# Mutations in a minibinder against the Clp R domain of ClpB

The target was the Clp R domain of the chaperone protein ClpB from Meiothermus ruber.

Target sequence: LERYTEQARQAIAQSQVLARESAHSKIDLPHLAAVMLRDAAGLPAKIVQKAGQNPQNIYQAAQSELGRLPKVSGTEGGQYLSSRLASALGRAEKLADELKDRFVALDTLLLALAETGYGGLQASAVRQALQEIRGGRTVNSEHAE

Starting minibinder sequence: SERERLEARLADLQRQLNAALRAHGISPKDFAAEFTKPKPGVKVTIEQFYLKAEIKLVKRKLEALDQ

Predicted complex (target, then binder):
């Protein structure tokens, strides 16, 4: 997963761990949202706050959805990507290209999540907040975050 | 050479991805579509996604050598 920054790789890996530990067969948008927003001091939460939204509300919506997902038995937990998540990852890679980033960063994953409308995230406000925090810098190292 | 190393790596990653897709009965076309406009019933694995991302990076490194 070297195309992604270290923090973005961790978010994806922890989403898989969460799906496996929860006995969910698919890794889905609520897994990624929960992982990215569980730390109120983390960059994704700060971006959501700067966008004028409450990251805790989105985190709670993700936790509520996770509690409703069907459970599987055996070793199949966390093996598959939902179509929603696969599309969001594809979108994140295109967003990185548009931003002239060499790597897909954690803030770009959040913007891709917001473009799905997940949890009521407002994509235009998230994009603006991302750009204000970056100050025009691009992501040119896997450790840039 | 660096180019030969990257080309060998790319060929190996492509073989791994093709094998992973065959193991799950997924055509390369349906796999690629899952990341843009998914079809109903297609199931991709996180391992397949990791291989896709690695292939993209190696291709970009090869493109950088051509500049």
């Amino acid at each position: 997963l070297e195309r992604y920054t270290e923090q973005a790789r961790q978010a994806i890996a922890q989403s898989q761990v969460l799906a496996r530990e929860s006995a969910h067969s698919k890794i889905d948008l609520p897994h990624l949202a929960a992982v990215m927003l569980r730390d109120a001091a983390g960059l994704p939460a700060k971006i959501v706050q700067k966008a004028g939204q409450n990251p805790q509300n989105i985190y709670q919506a993700a936790q509520s959805e996770l509690g409703r997902l069907p459970k599987v038995s055996g070793t199949e937990g966390g093996q598959y990507l939902s179509s929603r998540l696969a599309s969001a990852l594809g979108r994140a890679e295109k967003l990185a290209d548009e931003l002239k980033d060499r790597f897909v960063a954690l803030d770009t994953l959040l913007l891709a999540l917001a473009e799905t409308g997940y949890g009521g995230l407002q994509a235009s406000a998230v994009r603006q907040a991302l750009q204000e925090i970056r100050g025009g810098r691009t992501v040119n190292s896997e450790h840039a975050e | 050479s660096e180019r030969e190393r990257l080309e060998a790596r790319l060929a190996d990653l492509q073989r791994q991805l093709n094998a992973a897709l065959r193991a799950h009965g997924i055509s390369p076309k349906d796999f690629a579509a899952e990341f843009t406009k998914p079809k109903p019933g297609v199931k991709v694995t996180i391992e397949q996604f990791y291989l896709k991302a690695e292939i993209k990076l190696v291709k970009r490194k090869l493109e950088a050598l051509d500049q």

Every structure and outcome described here was computed, and none came from a binding measurement.

1. The binder mutation K52R, in helix 3, made predicted binding stronger than in the starting design, and the variant became the current lead. Both lysine and arginine formed a salt bridge with target E93, and binder R60 now also packed against target R3. The longer reach and broader charged group of arginine may have suited the glutamate better.

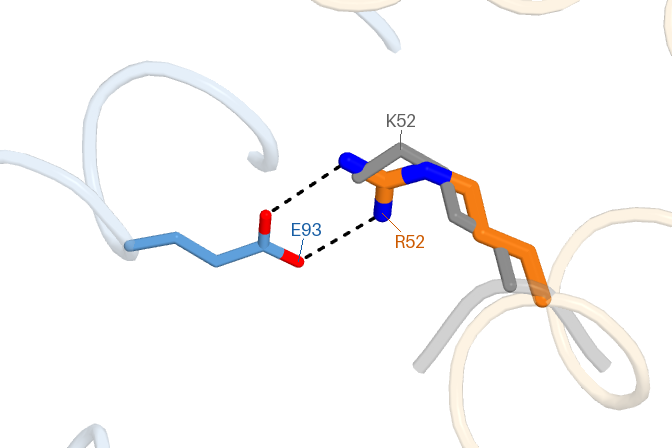
K52R is shown beside target E93, with the old side chain in gray, the new one in orange and the target residue in blue. Here and below, any dashes link polar atoms that lie close in one sampled model; only those that persist from model to model count as bonds in the text.

2. V42T, in a binder loop, left predicted binding about the same and was not kept. Valine and the similarly sized threonine each only grazed target S83, so the added hydroxyl probably had little to act on. Elsewhere, binder E34 gained packing against S83, while binder R60 lost its packing against target R3.

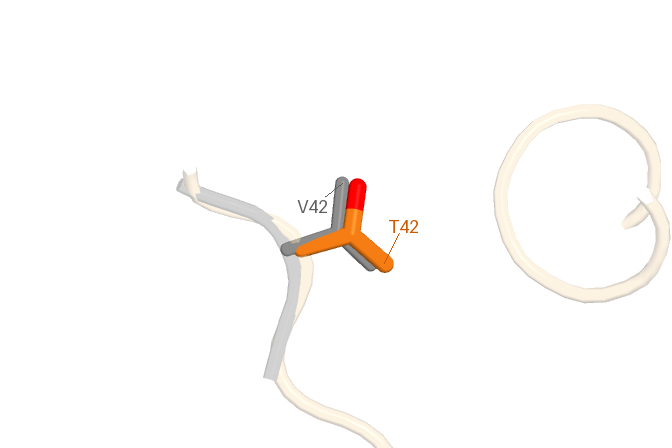
V42T is shown with no target residue near enough to be drawn.

3. Y50F, in helix 3, was inferior to the current lead by the score. The tyrosine had made only glancing contact with target I12, A13 and Q16, whereas phenylalanine packed against target R9, I12 and A13. The closer packing did not explain the decline. The tyrosine hydroxyl may have been useful on this partly polar surface, and Y50 was retained.

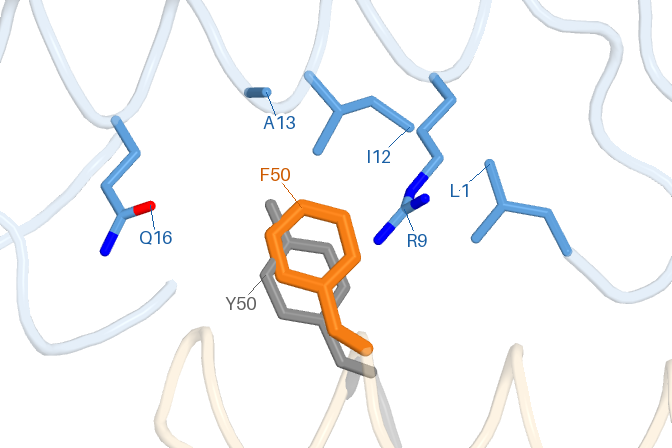
Y50F is shown with target L1, R9, I12, A13 and Q16.

4. With R60G, in helix 3, predicted binding was essentially unchanged, and the current lead stayed in place. Arginine had packed against target R3, which also put like charges close together. Glycine removed both the packing and the repulsion and merely brushed target L1, so the loss and the relief may have offset each other.

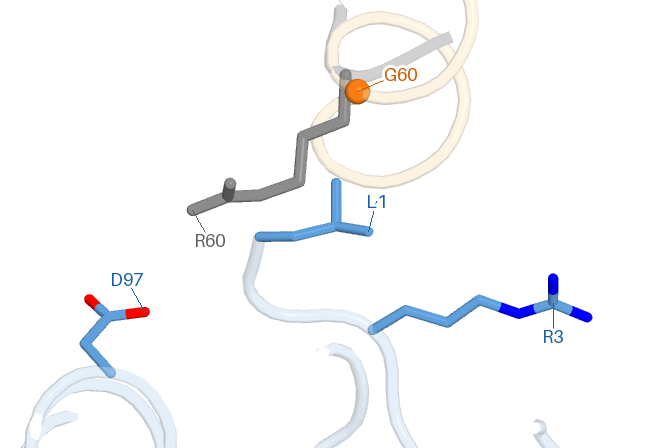
R60G is shown with target L1, R3 and D97.

5. Predicted binding was weaker after E34D, in helix 2, and the mutation was dropped. Glutamate had hydrogen-bonded to target S83 and made a backbone hydrogen bond to target S87; aspartate did neither and only skimmed target K94. Binder I46 also lost its backbone bond with target Q79, and binder H24 gained a hydrogen bond to target Y80, amid other shifts in packing. Since the charge was conserved, the shorter side chain was the likely cause, perhaps by changing how the binder sat.

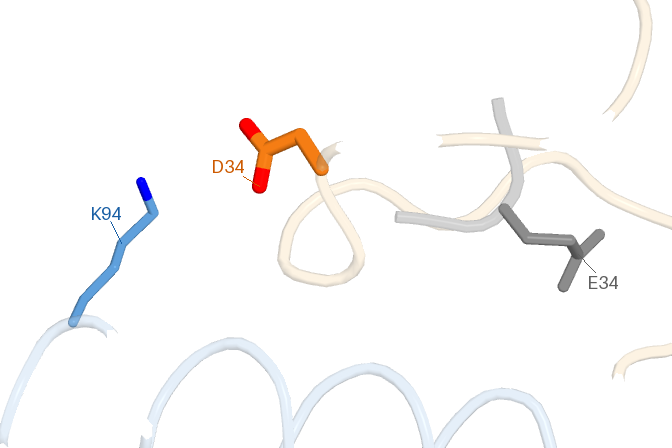
E34D is shown with target K94, with the old binder superimposed on the new pose.

6. F49D, in helix 3, made predicted binding far weaker and was rejected. The phenylalanine ring had rested against target Y4, I12, L81 and L89, a largely hydrophobic cluster. The variant could not be placed reliably on the target, so its contacts were unknown. Putting a small, charged group where a large nonpolar ring had been probably removed a central anchor.

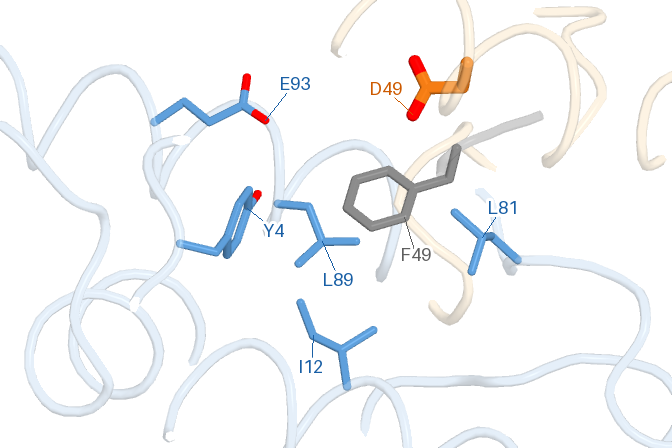
F49D is shown with target Y4, I12, L81, L89 and E93, with the variant superimposed on the earlier design's pose.

7. R60K, in helix 3, was level with the current lead by the score and was not adopted. Lysine preserved the positive charge and the packing against target R3. Together with the glycine result in round 4, this suggested that little depended on the side chain at binder position 60.

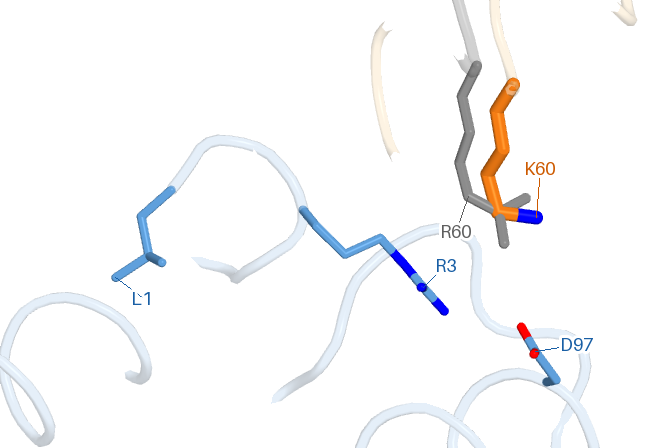
R60K is shown with target L1, R3 and D97.

8. Y50T, in helix 3, gave weaker predicted binding and was discarded. Threonine packed against target L1 in place of the tyrosine's light contacts with target I12, A13 and Q16, and binder I46 lost its packing against target L81. Neither a ring alone, as in round 3, nor a hydroxyl on a short side chain matched tyrosine, which suggested that the combination mattered.

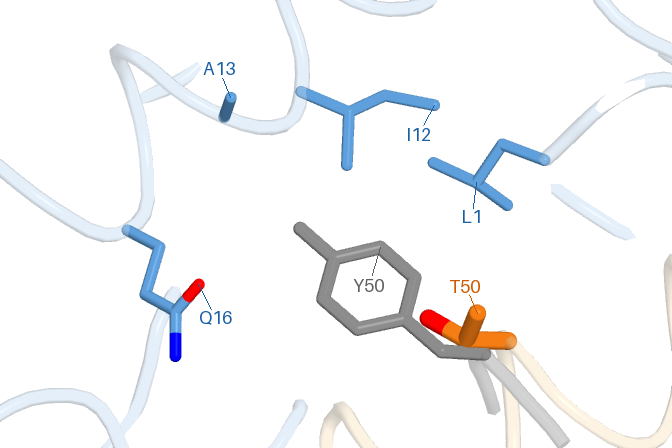
Y50T is shown with target L1, I12, A13 and Q16.

9. The helix 3 mutation I46S was far inferior by the score and was not carried forward. Isoleucine had packed against target Q16, I27 and L81 while its backbone hydrogen-bonded to that of target Q79. Serine kept the backbone bond and added a hydrogen bond to Q16, but the packing disappeared, as did that of binder F49 against target I12. The polar contact apparently could not replace nonpolar bulk at this site.

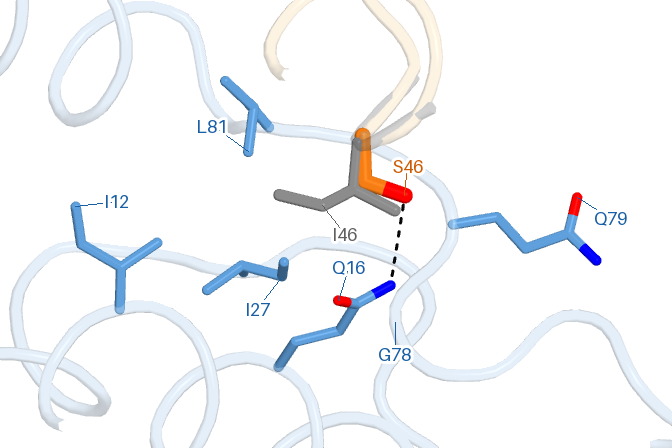
I46S is shown with target I12, Q16, I27, G78, Q79 and L81.

10. A20S, in helix 1, gave stronger predicted binding and joined K52R in the current lead. Neither alanine nor the more polar serine made a consistent contact with the target, so the interface contacts offered no explanation for the gain.

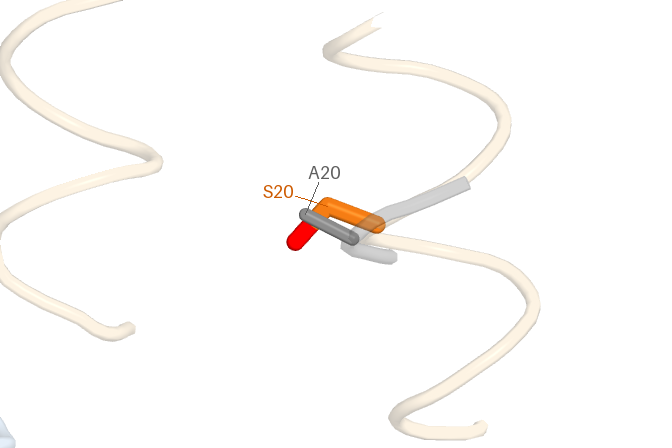
A20S is shown with no target residue within drawing range.

11. L57G, in helix 3, was superior by the score and was added to the current lead. Leucine had packed against target E2, whereas glycine lay only loosely against target L1, E2 and R3. Other binder residues gained contacts: F35 packed against target L81, A53 packed against target Y4, and Y50 hydrogen-bonded to target Q16. Glycine usually destabilizes a helix, but removing bulk beside the target's N-terminal residues may have let the surrounding surfaces fit more closely.

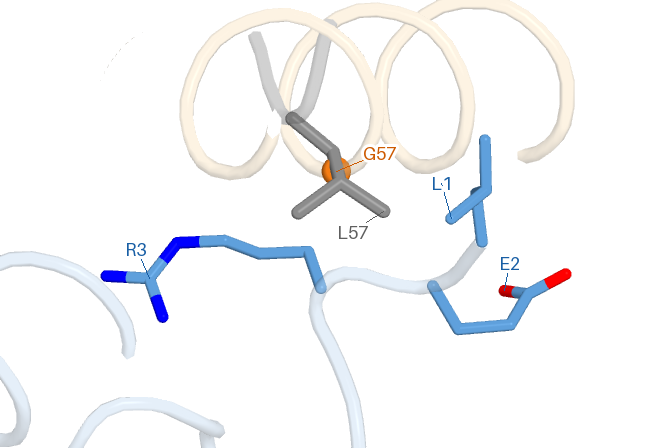
L57G is shown with target L1, E2 and R3.

12. Predicted binding became weaker with R52N, in helix 3, so arginine stayed. The shorter, neutral asparagine lost the salt bridge with target E93 and found no lasting partner. Binder E34 and R60 also lost their hydrogen bonds to the backbones of target S87 and D101, respectively, although binder E54 gained packing against target E2. Read with round 1, the result pointed to a preference for a long, positive side chain opposite E93.

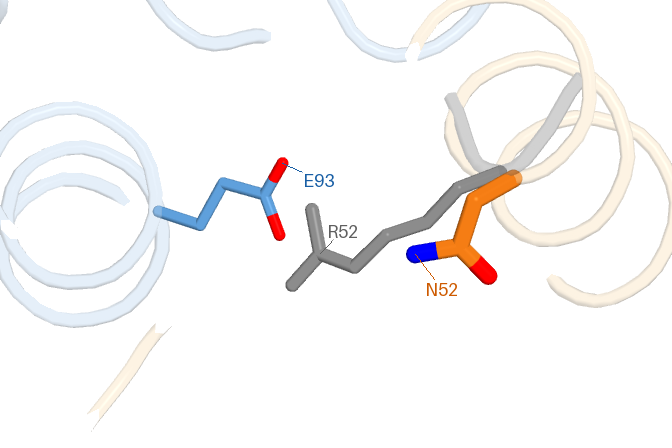
R52N is shown with target E93.

13. The loop mutation K43G made no appreciable difference to predicted binding and was not kept. Lysine had lain against target Y80, which glycine scarcely reached. Binder F35 and Y50 lost their respective contacts with target L81 and Q16, but binder E54 was no longer close to the like charge of target E2. These changes may have balanced out, or each may have mattered little.

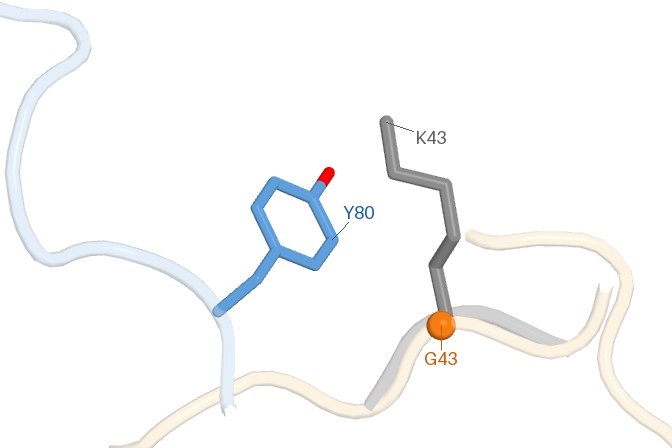
K43G is shown with target Y80.

14. I46Q, in helix 3, was inferior by the score and was set aside. Glutamine kept the packing against target Q16 and I27 and the backbone bond with target Q79, but no longer packed against Q79. Binder F35 lost its packing against target L81 and binder Y50 its bond to Q16, while new contacts formed with target L1 and E2. Glutamine probably filled the site better than serine had in round 9, yet was too polar to stand in for isoleucine.

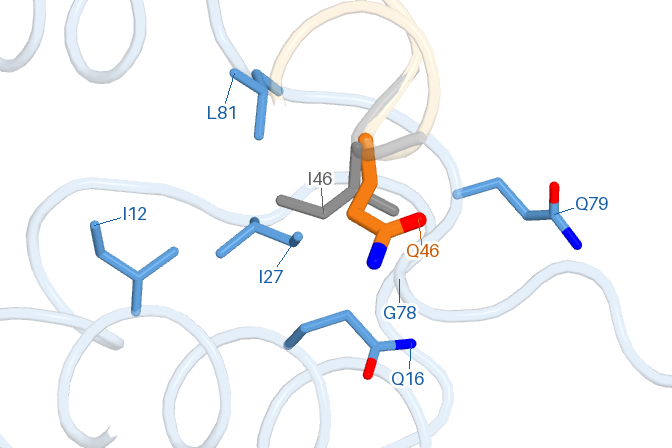
I46Q is shown with target I12, Q16, I27, G78, Q79 and L81.

15. After E34Q, in helix 2, predicted binding was comparable to that of the current lead, which was retained. Glutamine lost the hydrogen bond to target S83 but preserved the backbone bond with target S87, and binder T36 gained a backbone hydrogen bond to S87. Set against the aspartate of round 5, this implied that side-chain length mattered more here than negative charge.

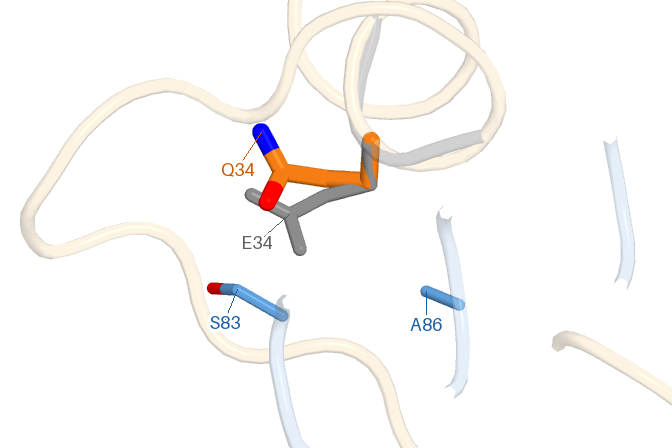
E34Q is shown with target S83 and A86.

16. A53Y, in helix 3, led to weaker predicted binding and was rejected. Alanine had packed against target Y4, and tyrosine extended this contact to target R3 and R9. However, binder K56 lost its salt bridge with target E93, and binder R60 lost its hydrogen bond to the backbone of target D101. The large ring may have made its own contacts at the expense of those farther along the helix.

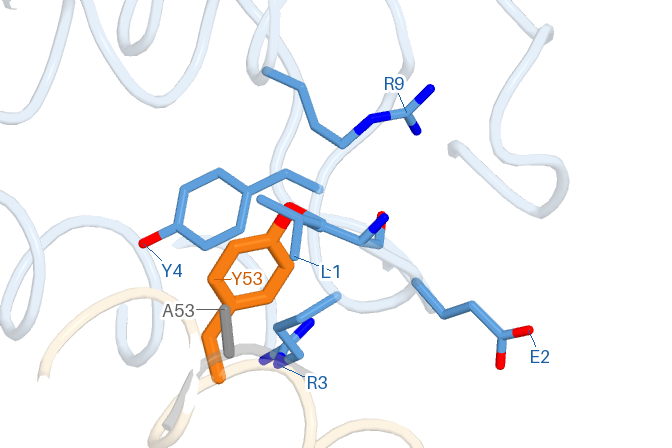
A53Y is shown with target L1, E2, R3, Y4 and R9.

17. The charge reversal K43E, in the binder loop, was about equal to the current lead by the score and was not adopted. Glutamate packed against target Y80, as lysine had, and added a salt bridge with target K26. Charge pairs exposed to water often contribute little, which may have been the case here.

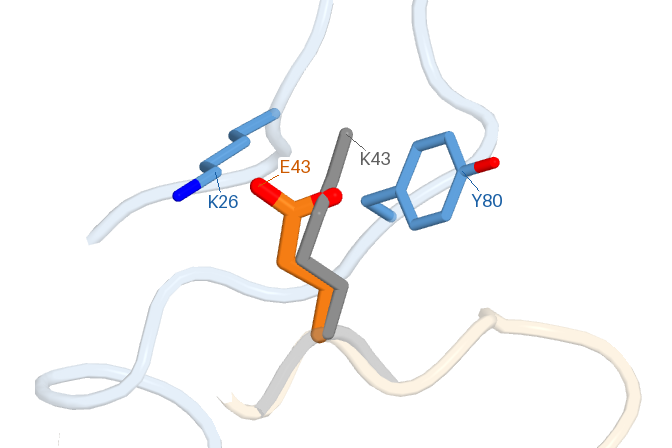
K43E is shown with target K26 and Y80.

18. V58Y, in helix 3, left predicted binding much as it was, and valine was kept. Both side chains packed against target L1. The larger aromatic ring found no additional partner, which suggested that this position had room for bulk but gained little from it.

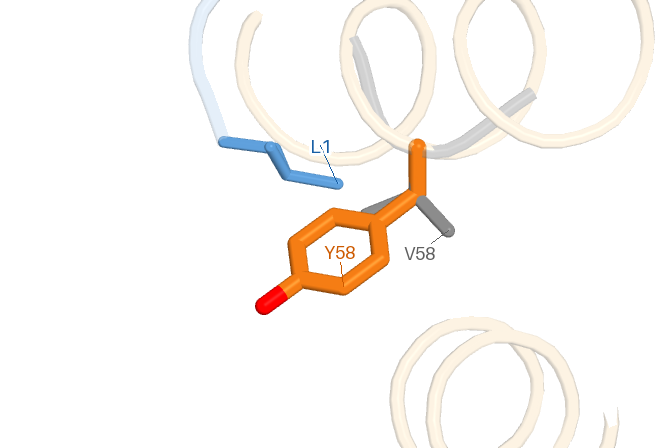
V58Y is shown with target L1.

The best design overall was the one from round 11, carrying A20S, K52R and L57G. Its predicted binding was far stronger than that of the starting design, and its interface was modelled with confidence.

Final minibinder sequence: SERERLEARLADLQRQLNASLRAHGISPKDFAAEFTKPKPGVKVTIEQFYLRAEIKGVKRKLEALDQ

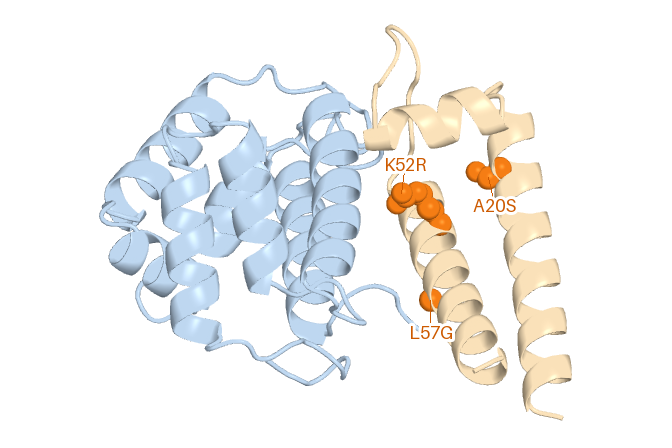
The whole final complex is shown with the target in pale blue, the binder in pale orange and the side chains that differ from the start as orange spheres.

The predictions favored a binder built around nonpolar anchors in helix 3: an aromatic F49 against target Y4, I12, L81 and L89, and an aliphatic I46 against target Q16, I27 and Q79. Small polar or charged replacements at these positions caused the largest losses. Beside the anchors, binder V44 and I46 made backbone hydrogen bonds with target L81 and Q79, respectively.

Around this core, the predictions favored arginine at binder position 52, opposite target E93, and tyrosine at position 50, within reach of target Q16. Position 34, near target S83 and S87, accepted glutamate or glutamine but fared worse with the shorter aspartate. Facing the target's N-terminal residues, small side chains did better than the bulky ones compared with them, with alanine preferred at binder position 53 and glycine at 57. Serine was favored at position 20 for no evident reason, while positions 42, 43, 58 and 60 tolerated the mutations tried. The changes to avoid, by these predictions, were making the anchors polar, replacing Y50, giving up the salt bridge at position 52, and adding bulk at position 53, even when the new side chain gained contacts of its own.